A binder for this site has to cover a patch of greasy side chains while also satisfying the histidines, acidic groups and exposed loop backbone around it. Burying the greasy parts is generally favorable, but each polar group that loses its water needs a new partner. The target is a CdiI immunity protein domain-containing protein from Burkholderiaceae.

The target sequence is: MIYEKYYPAMEHFFHIYFGQDFDLFGDSIQEIVECYKNDAPRQYPELTREIDAYRKEHPNDLAVAFKEKYLCAFSPEPDGYTIVTFLDEVQRLLRE

The starting design, a helical minibinder of 63 residues, is: MTKKQRVILRYYLSRELGYSERDTELILDAIPDPNEAQRILRTADENGALFEELIEGVFPPAQ

Predicted complex (target, then binder):
């Protein structure tokens, strides 16, 4: 059996916190990420590591691959972000 | 449980554990206390998303 690389923290975080109900978790990317850090204080560092690994696996197709798999409901573009700068901001907030 | 807690637990039950939509809602309805829901979520965080093991003793696996 051949597996696509599995990123469980990314699956959990983006499908829940930036899913169809994202506004329950905050009114901004910052509030949403802080909500997640408060919910998963032991697990959120793994999310940072997974995003780093994902970006290394997708050096030339990051925006397309990430959006297709992980952002089914949330669109960062109305808030002034590209997919890449959205990920930059999420990672910056996770590291604070 | 709160709306936030319900959204998080619904994802665990349906996506990670494979419960049907109907069974997922029945399980969620059985956890009305926000404090119990929070304890479950905290335990899942501590065990790195081993939530399936936490609820196997309470509810059968979906598959």
């Amino acid at each position: 059996m051949i597996y696509e690389k599995y990123y469980p923290a990314m699956e959990h975080f983006f499908h829940i916190y930036f899913g169809q109900d994202f506004d329950l978790f905050g009114d901004s990317i910052q509030e949403i990420v802080e909500c997640y850090k408060n919910d998963a204080p032991r697990q959120y560092p793994e999310l940072t590591r997974e995003i780093d690994a994902y970006r290394k696996e997708h050096p030339n197709d990051l925006a397309v691959a990430f959006k297709e798999k992980y952002l089914c409901a949330f669109s960062p573009e109305p808030d002034g972000y590209t997919i890449v700068t959205f990920l930059d901001e999420v990672q910056r907030l996770l590291r604070e | 449980m709160t709306k936030k807690q319900r959204v998080i637990l619904r994802y665990y039950l349906s996506r990670e554990l494979g419960y049907s939509e109907r069974d997922t809602e029945l399980i969620l309805d059985a956890i009305p206390d926000p404090n119990e829901a929070q304890r479950i979520l905290r335990t899942a965080d501590e065990n790195g998303a081993l939530f399936e093991e936490l609820i196997e003793g309470v509810f059968p696996p979906a598959q």

All structures here are modeled, and every effect on binding is a prediction that no experiment has checked. Each trial is compared with the baseline, the best design so far.

What happens if the binder's Tyr11, in helix 1, and Ala49, in helix 4, both go to Leu? The design ranks lower and cannot be placed reliably on the target. Tyr11 lies against the target's His15 and Ile16 and hydrogen bonds to His15 and the Glu11 backbone, while Ala49 has no lasting contact. A leucine side chain cannot make those bonds, which is the likely problem, though the two mutations are not tested apart.

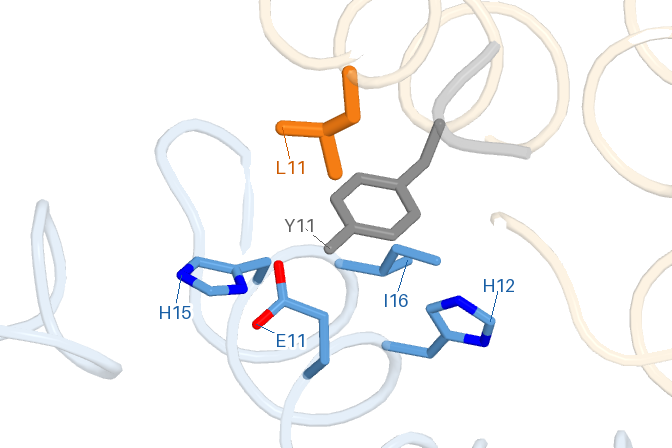
Tyr11 to Leu, with the old side chain in gray, the new one in orange and the target's Glu11, His12, His15 and Ile16 in blue. Only one of the repeated predictions is pictured each time, with dashes for its possible hydrogen bonds; the description keeps to bonds found in a majority of the models.

Does Gly48 to Asn, in helix 4, make a difference? It ranks about the same, so the baseline stays. The glycine only grazes the target's Gln43, and asparagine finds no regular partner on the target for its amide.

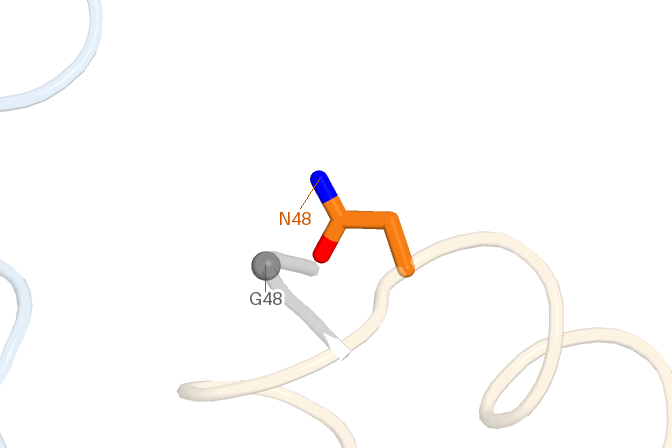
Gly48 to Asn, with the old binder laid onto the new pose and no target residue near enough to draw.

What about Gly48 to Phe? This ranks higher and becomes the baseline. The ring makes no lasting contact with the target. Elsewhere, the binder's Tyr11 gains a hydrogen bond to the backbone of target His12, and its Ile8 loses touch with target Ile16. Replacing a flexible glycine may steady the helix, but the contacts alone do not explain the gain.

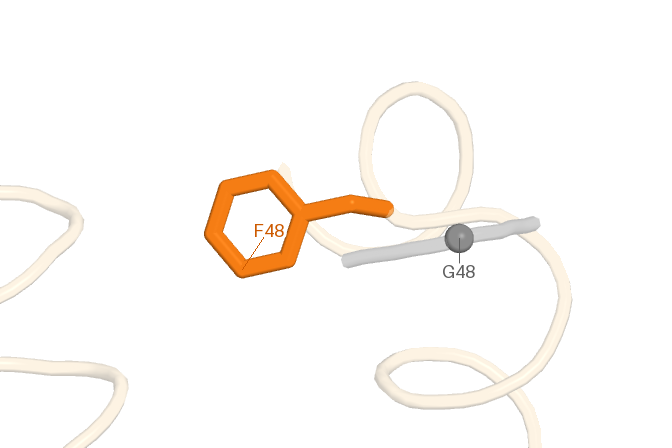
Gly48 to Phe, with the old binder laid onto the new pose and no target residue in range.

How does the design fare with Glu52 to Arg and Phe59 to Leu, both in helix 4? The pair ranks higher and is carried forward. Neither position holds a contact with the target, before or after. The binder's Glu16 gains a hydrogen bond to target His12, and its Arg42 gains one to the backbone of target Asn38. Meanwhile Tyr11 loses its new backbone bond, and binder Arg15 loses a salt bridge to target Glu11. The benefit seems indirect and cannot be assigned to either mutation.

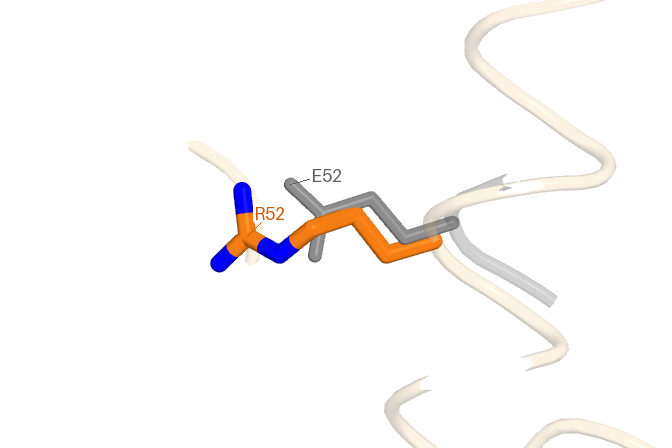
Glu52 to Arg, with no target residue close enough to show.

What does Val7 to Ala do in helix 1? The design ranks far lower, with no dependable placement on the target. Val7 rests against the target's Asp21 and Phe25. Alanine is only two methyl groups smaller and is the better helix former, so the drop suggests that filling this space beside the aromatic ring matters more than helix preference.

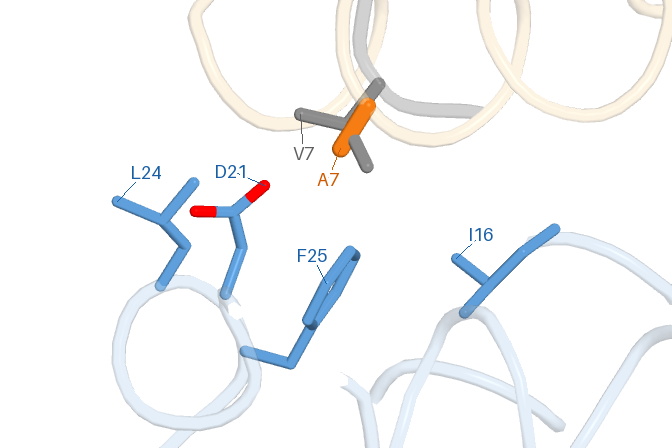
Val7 to Ala beside the target's Ile16, Asp21, Leu24 and Phe25.

What follows from Glu56 to Ala together with Pro61 to Ala? The result ranks higher, and both mutations join the baseline. These helix 4 positions have no steady partner on the target in either form, although the binder's Tyr11 now shows the hydrogen bond to target His15 that it had at the start. Alanine suits a helix far better than proline, so a more regular fold is plausible, but either mutation could be responsible.

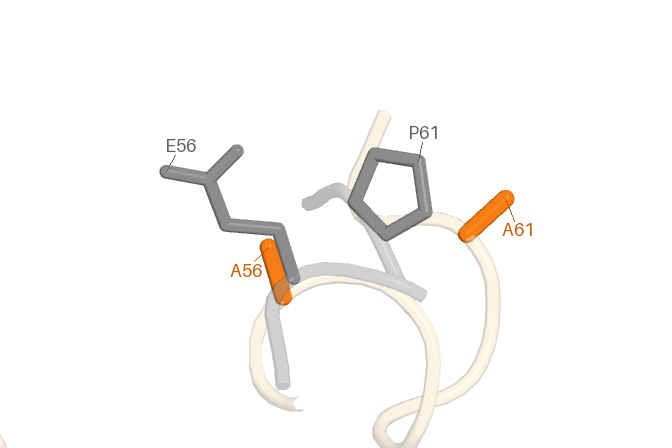
Glu56 to Ala and Pro61 to Ala, with no target residue within drawing distance.

Does Leu26 to Met, in helix 2, move the ranking? The design ranks roughly level with the baseline, and Leu26 stays. Neither side chain engages the target, and one hydrophobic residue presumably serves the fold about as well as another of similar size.

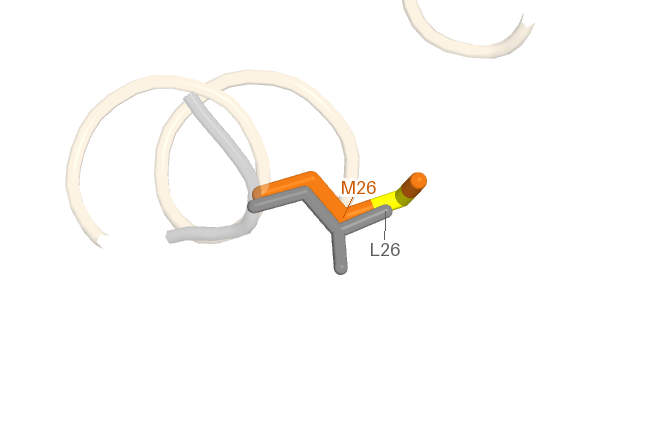
Leu26 to Met, with no target residue near enough to draw.

What if helix 1 takes both Lys3 to Leu and Tyr12 to His? This trial ranks far lower. Leucine still touches the target's Leu24, as the lysine did, and the new histidine still meets the target's His12, as the tyrosine did. The contacts therefore leave the drop unexplained. The lost positive charge or the smaller ring could each play a part.

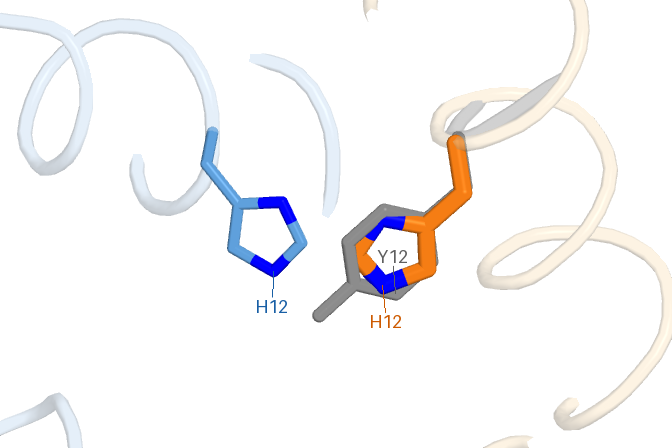
The binder's Tyr12 to His, next to the target's His12.

How do Tyr11 to Ser and, in helix 3, Asp45 to Ile compare with the baseline? Together they rank far lower. Serine keeps only the contact with target Ile16, giving up the tyrosine's hydrogen bonds and its contacts with target His12 and His15. Asp45 sits against Ala40 and Arg42 in a target loop and hydrogen bonds to the backbone of Arg42 and Gln43. Isoleucine touches Ala40 and Gln43 but has no side-chain oxygen to accept those bonds.

The binder's Ile8 and Tyr12 pick up contacts, while its Lys3 leaves target Leu24 and its Lys4 loses a salt bridge to target Asp39. Either mutation could account for the drop, since each removes polar contacts.

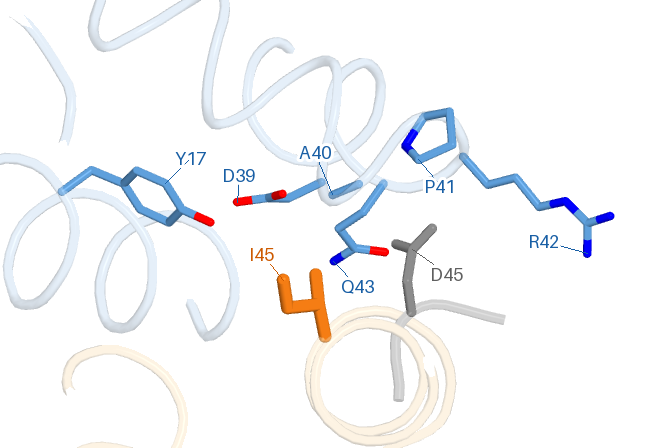
Asp45 to Ile, with the target's Tyr17 and the stretch from Asp39 to Gln43.

What comes of two positive charges, Tyr12 to Arg and Asp45 to Lys? The variant ranks far lower, and its position on the target becomes uncertain. The first mutation removes the ring that lies against target His12. The second puts a hydrogen bond donor where the target's loop backbone appears to need an acceptor. Their shares of the loss are unknown.

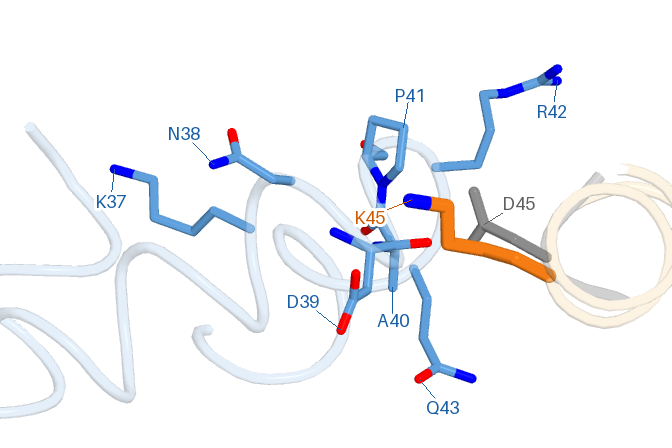
Asp45 to Lys, with the variant laid onto the earlier design's pose beside target residues Lys37 to Gln43.

Does Pro60 to Ala, in helix 4, matter? It does: the design ranks higher, and the mutation is kept. Neither residue has a lasting contact with the target, and no contacts change elsewhere. Proline lacks the backbone NH used in helical hydrogen bonding, so alanine may help this end of the binder fold.

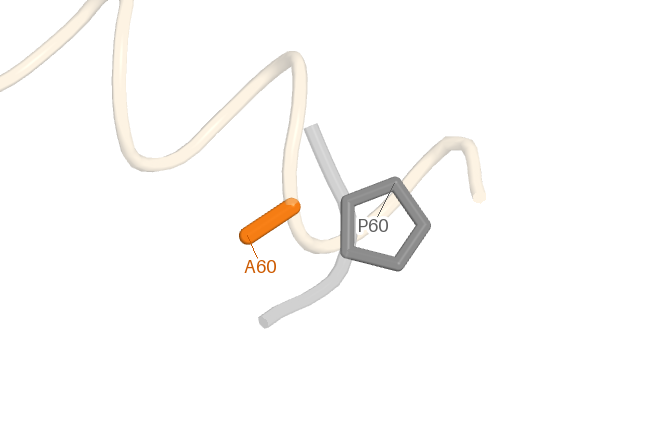
Pro60 to Ala, with no target residue in range.

How does helix 3 respond to Arg42 to Lys with Asp45 to Leu? The pair ranks far lower. The binder's position 42 has no steady contact in either the baseline or the variant. Leucine resembles aspartate in shape and reaches target Ala40 and Gln43, but the backbone hydrogen bonds vanish, which is the likelier cause. The binder also loses Tyr11's hydrogen bonds and Lys4's salt bridge, and a new salt bridge from its Glu46 to target Arg42 does not compensate.

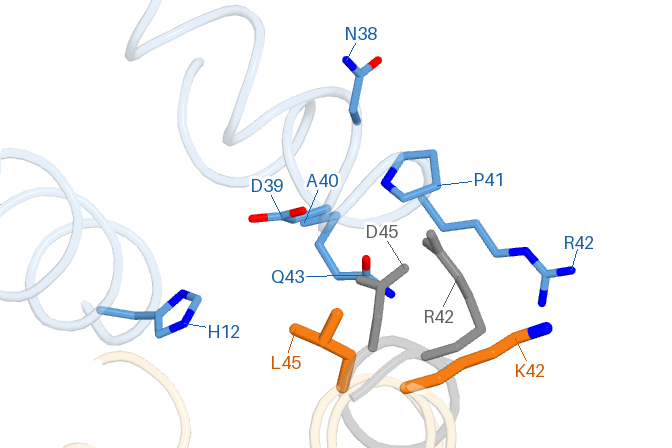
The binder's Asp45 to Leu and Arg42 to Lys, with the target's His12 and Asn38 to Gln43.

What happens with Ala44 to Glu and Asp45 to Val, which shift the negative charge by one residue? The design ranks far below the baseline. Ala44 brushes target Gln43, whereas the glutamate merely brushes target His12. Valine hardly reaches Gln43, and the binder's Tyr12 loses a hydrogen bond to that same target residue. Neighbors in a helix point about 100 degrees apart, so an acid next door probably cannot stand in for Asp45.

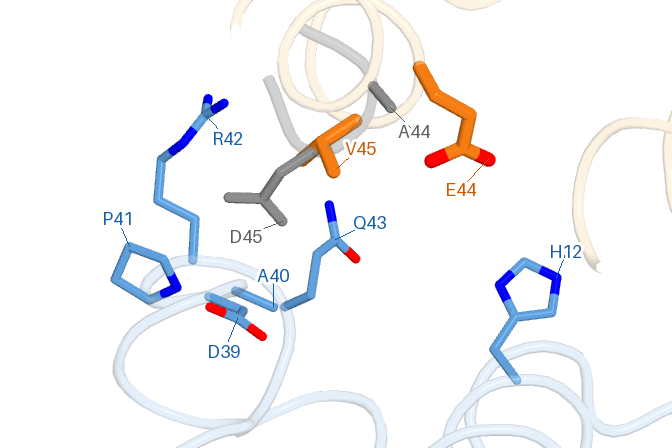
Ala44 to Glu and Asp45 to Val, with the target's His12 and Asp39 to Gln43.

Where do Lys4 to Glu and Ile8 to Lys leave the design? It ranks far lower, and no trustworthy arrangement of the complex emerges. In the baseline, Lys4 lies along the target's Phe25 and Cys35 and pairs with Asp39, while Ile8 nestles among the target's Ile16, Tyr17 and Phe25. Glutamate would face a like charge, and lysine would bring a charge into a hydrophobic patch. Either could be enough to unseat helix 1.

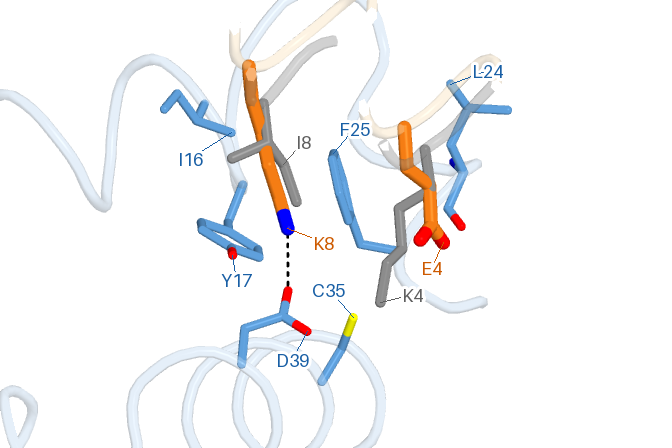
Lys4 to Glu and Ile8 to Lys, with the target's Ile16, Tyr17, Leu24, Phe25, Cys35 and Asp39.

What is the effect of Glu16 to Lys, farther along helix 1? On its own, this mutation ranks far lower. Glu16 hydrogen bonds to target His12, whereas lysine only skims Pro8 and His12 on the target. The binder's Tyr11 also loses its bond to target His15. The inference is that the carboxylate suits this histidine and helps keep nearby contacts aligned.

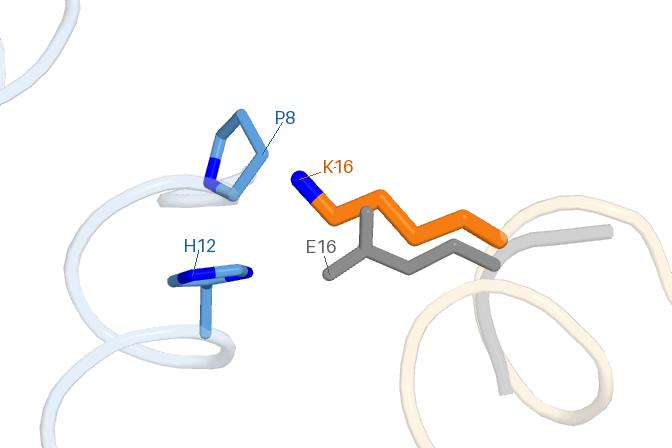
Glu16 to Lys near the target's Pro8 and His12.

Does Leu54 to Val, in helix 4, change anything? The ranking is essentially unchanged, so the baseline keeps its leucine. Neither residue stays in contact with the target, and the fold seems to tolerate the smaller side chain.

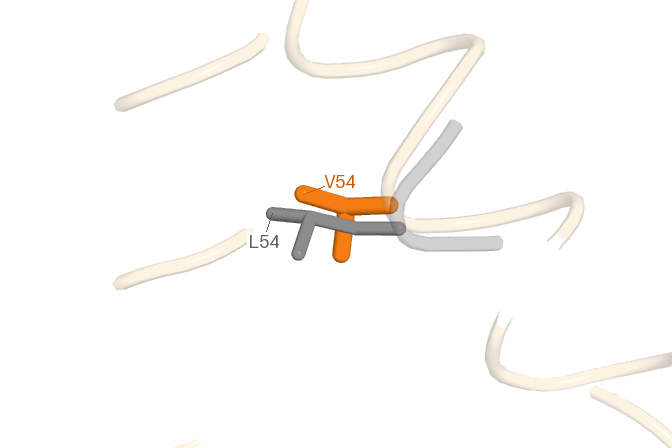
Leu54 to Val, with no target residue close enough to show.

And what of two larger side chains, Lys4 to Trp and Asp45 to Glu? This design ranks far lower and has no reliable fit to the target. Tryptophan cannot replace the salt bridge to target Asp39. Glutamate keeps the charge of Asp45, but its extra methylene may carry the carboxylate past the target's loop backbone. Because the mutations come together, neither explanation is established.

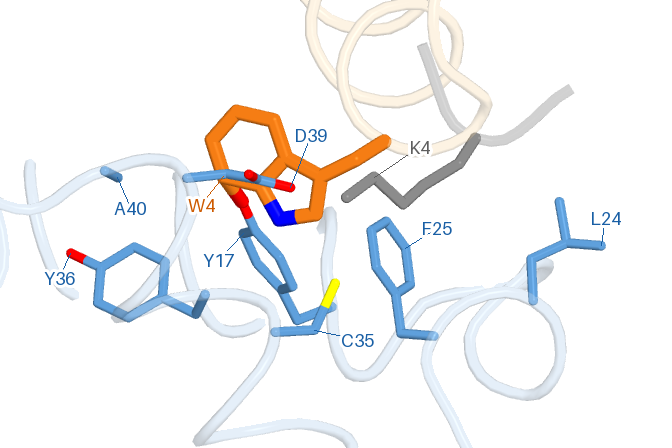
Lys4 to Trp among target residues including Leu24, Phe25, Cys35 and Asp39.

The best design overall carries Gly48 to Phe, Glu52 to Arg, Glu56 to Ala, Phe59 to Leu, Pro60 to Ala and Pro61 to Ala. It ranks far higher than the start, and its interface is predicted with confidence.

Its sequence is: MTKKQRVILRYYLSRELGYSERDTELILDAIPDPNEAQRILRTADENFALFRELIAGVLAAAQ

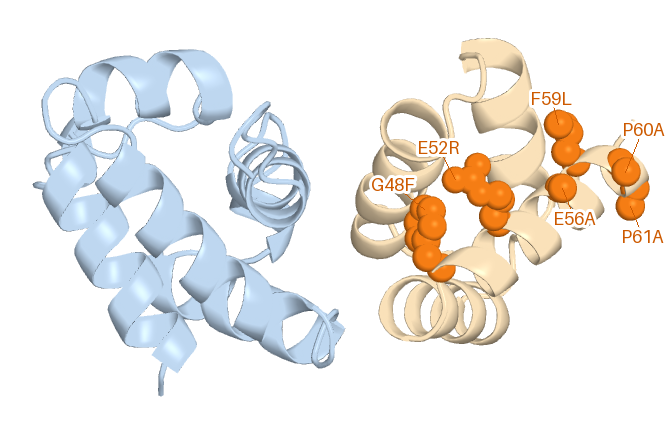
The whole final complex, with the target in pale blue, the binder in pale orange and the side chains that differ from the start as orange spheres.

The predictions favor a binder whose helix 1 covers the target's Ile16, Tyr17 and Phe25 with branched hydrophobic side chains, here Val7 and Ile8. At one end, Lys3 lies against target Leu24 and Lys4 offers a positive charge to target Asp39. At the other, Tyr11, Tyr12 and Glu16 meet the target's histidines with aromatic rings and hydrogen bonding groups. From helix 3, the short acidic side chain of Asp45 holds the backbone of target Arg42 and Gln43.

The clearest things to avoid are shrinking Val7 and reversing the charge of Glu16. Replacements at binder positions 3, 4, 8, 11, 12 and 45 also rank lower, though each is tested only alongside another mutation. Every gain comes from helix 4, through new side chains with no steady target contact. The predictions thus favor keeping the contact residues and refining the helix that seems to support them, as with phenylalanine for Gly48 and alanine for Pro60.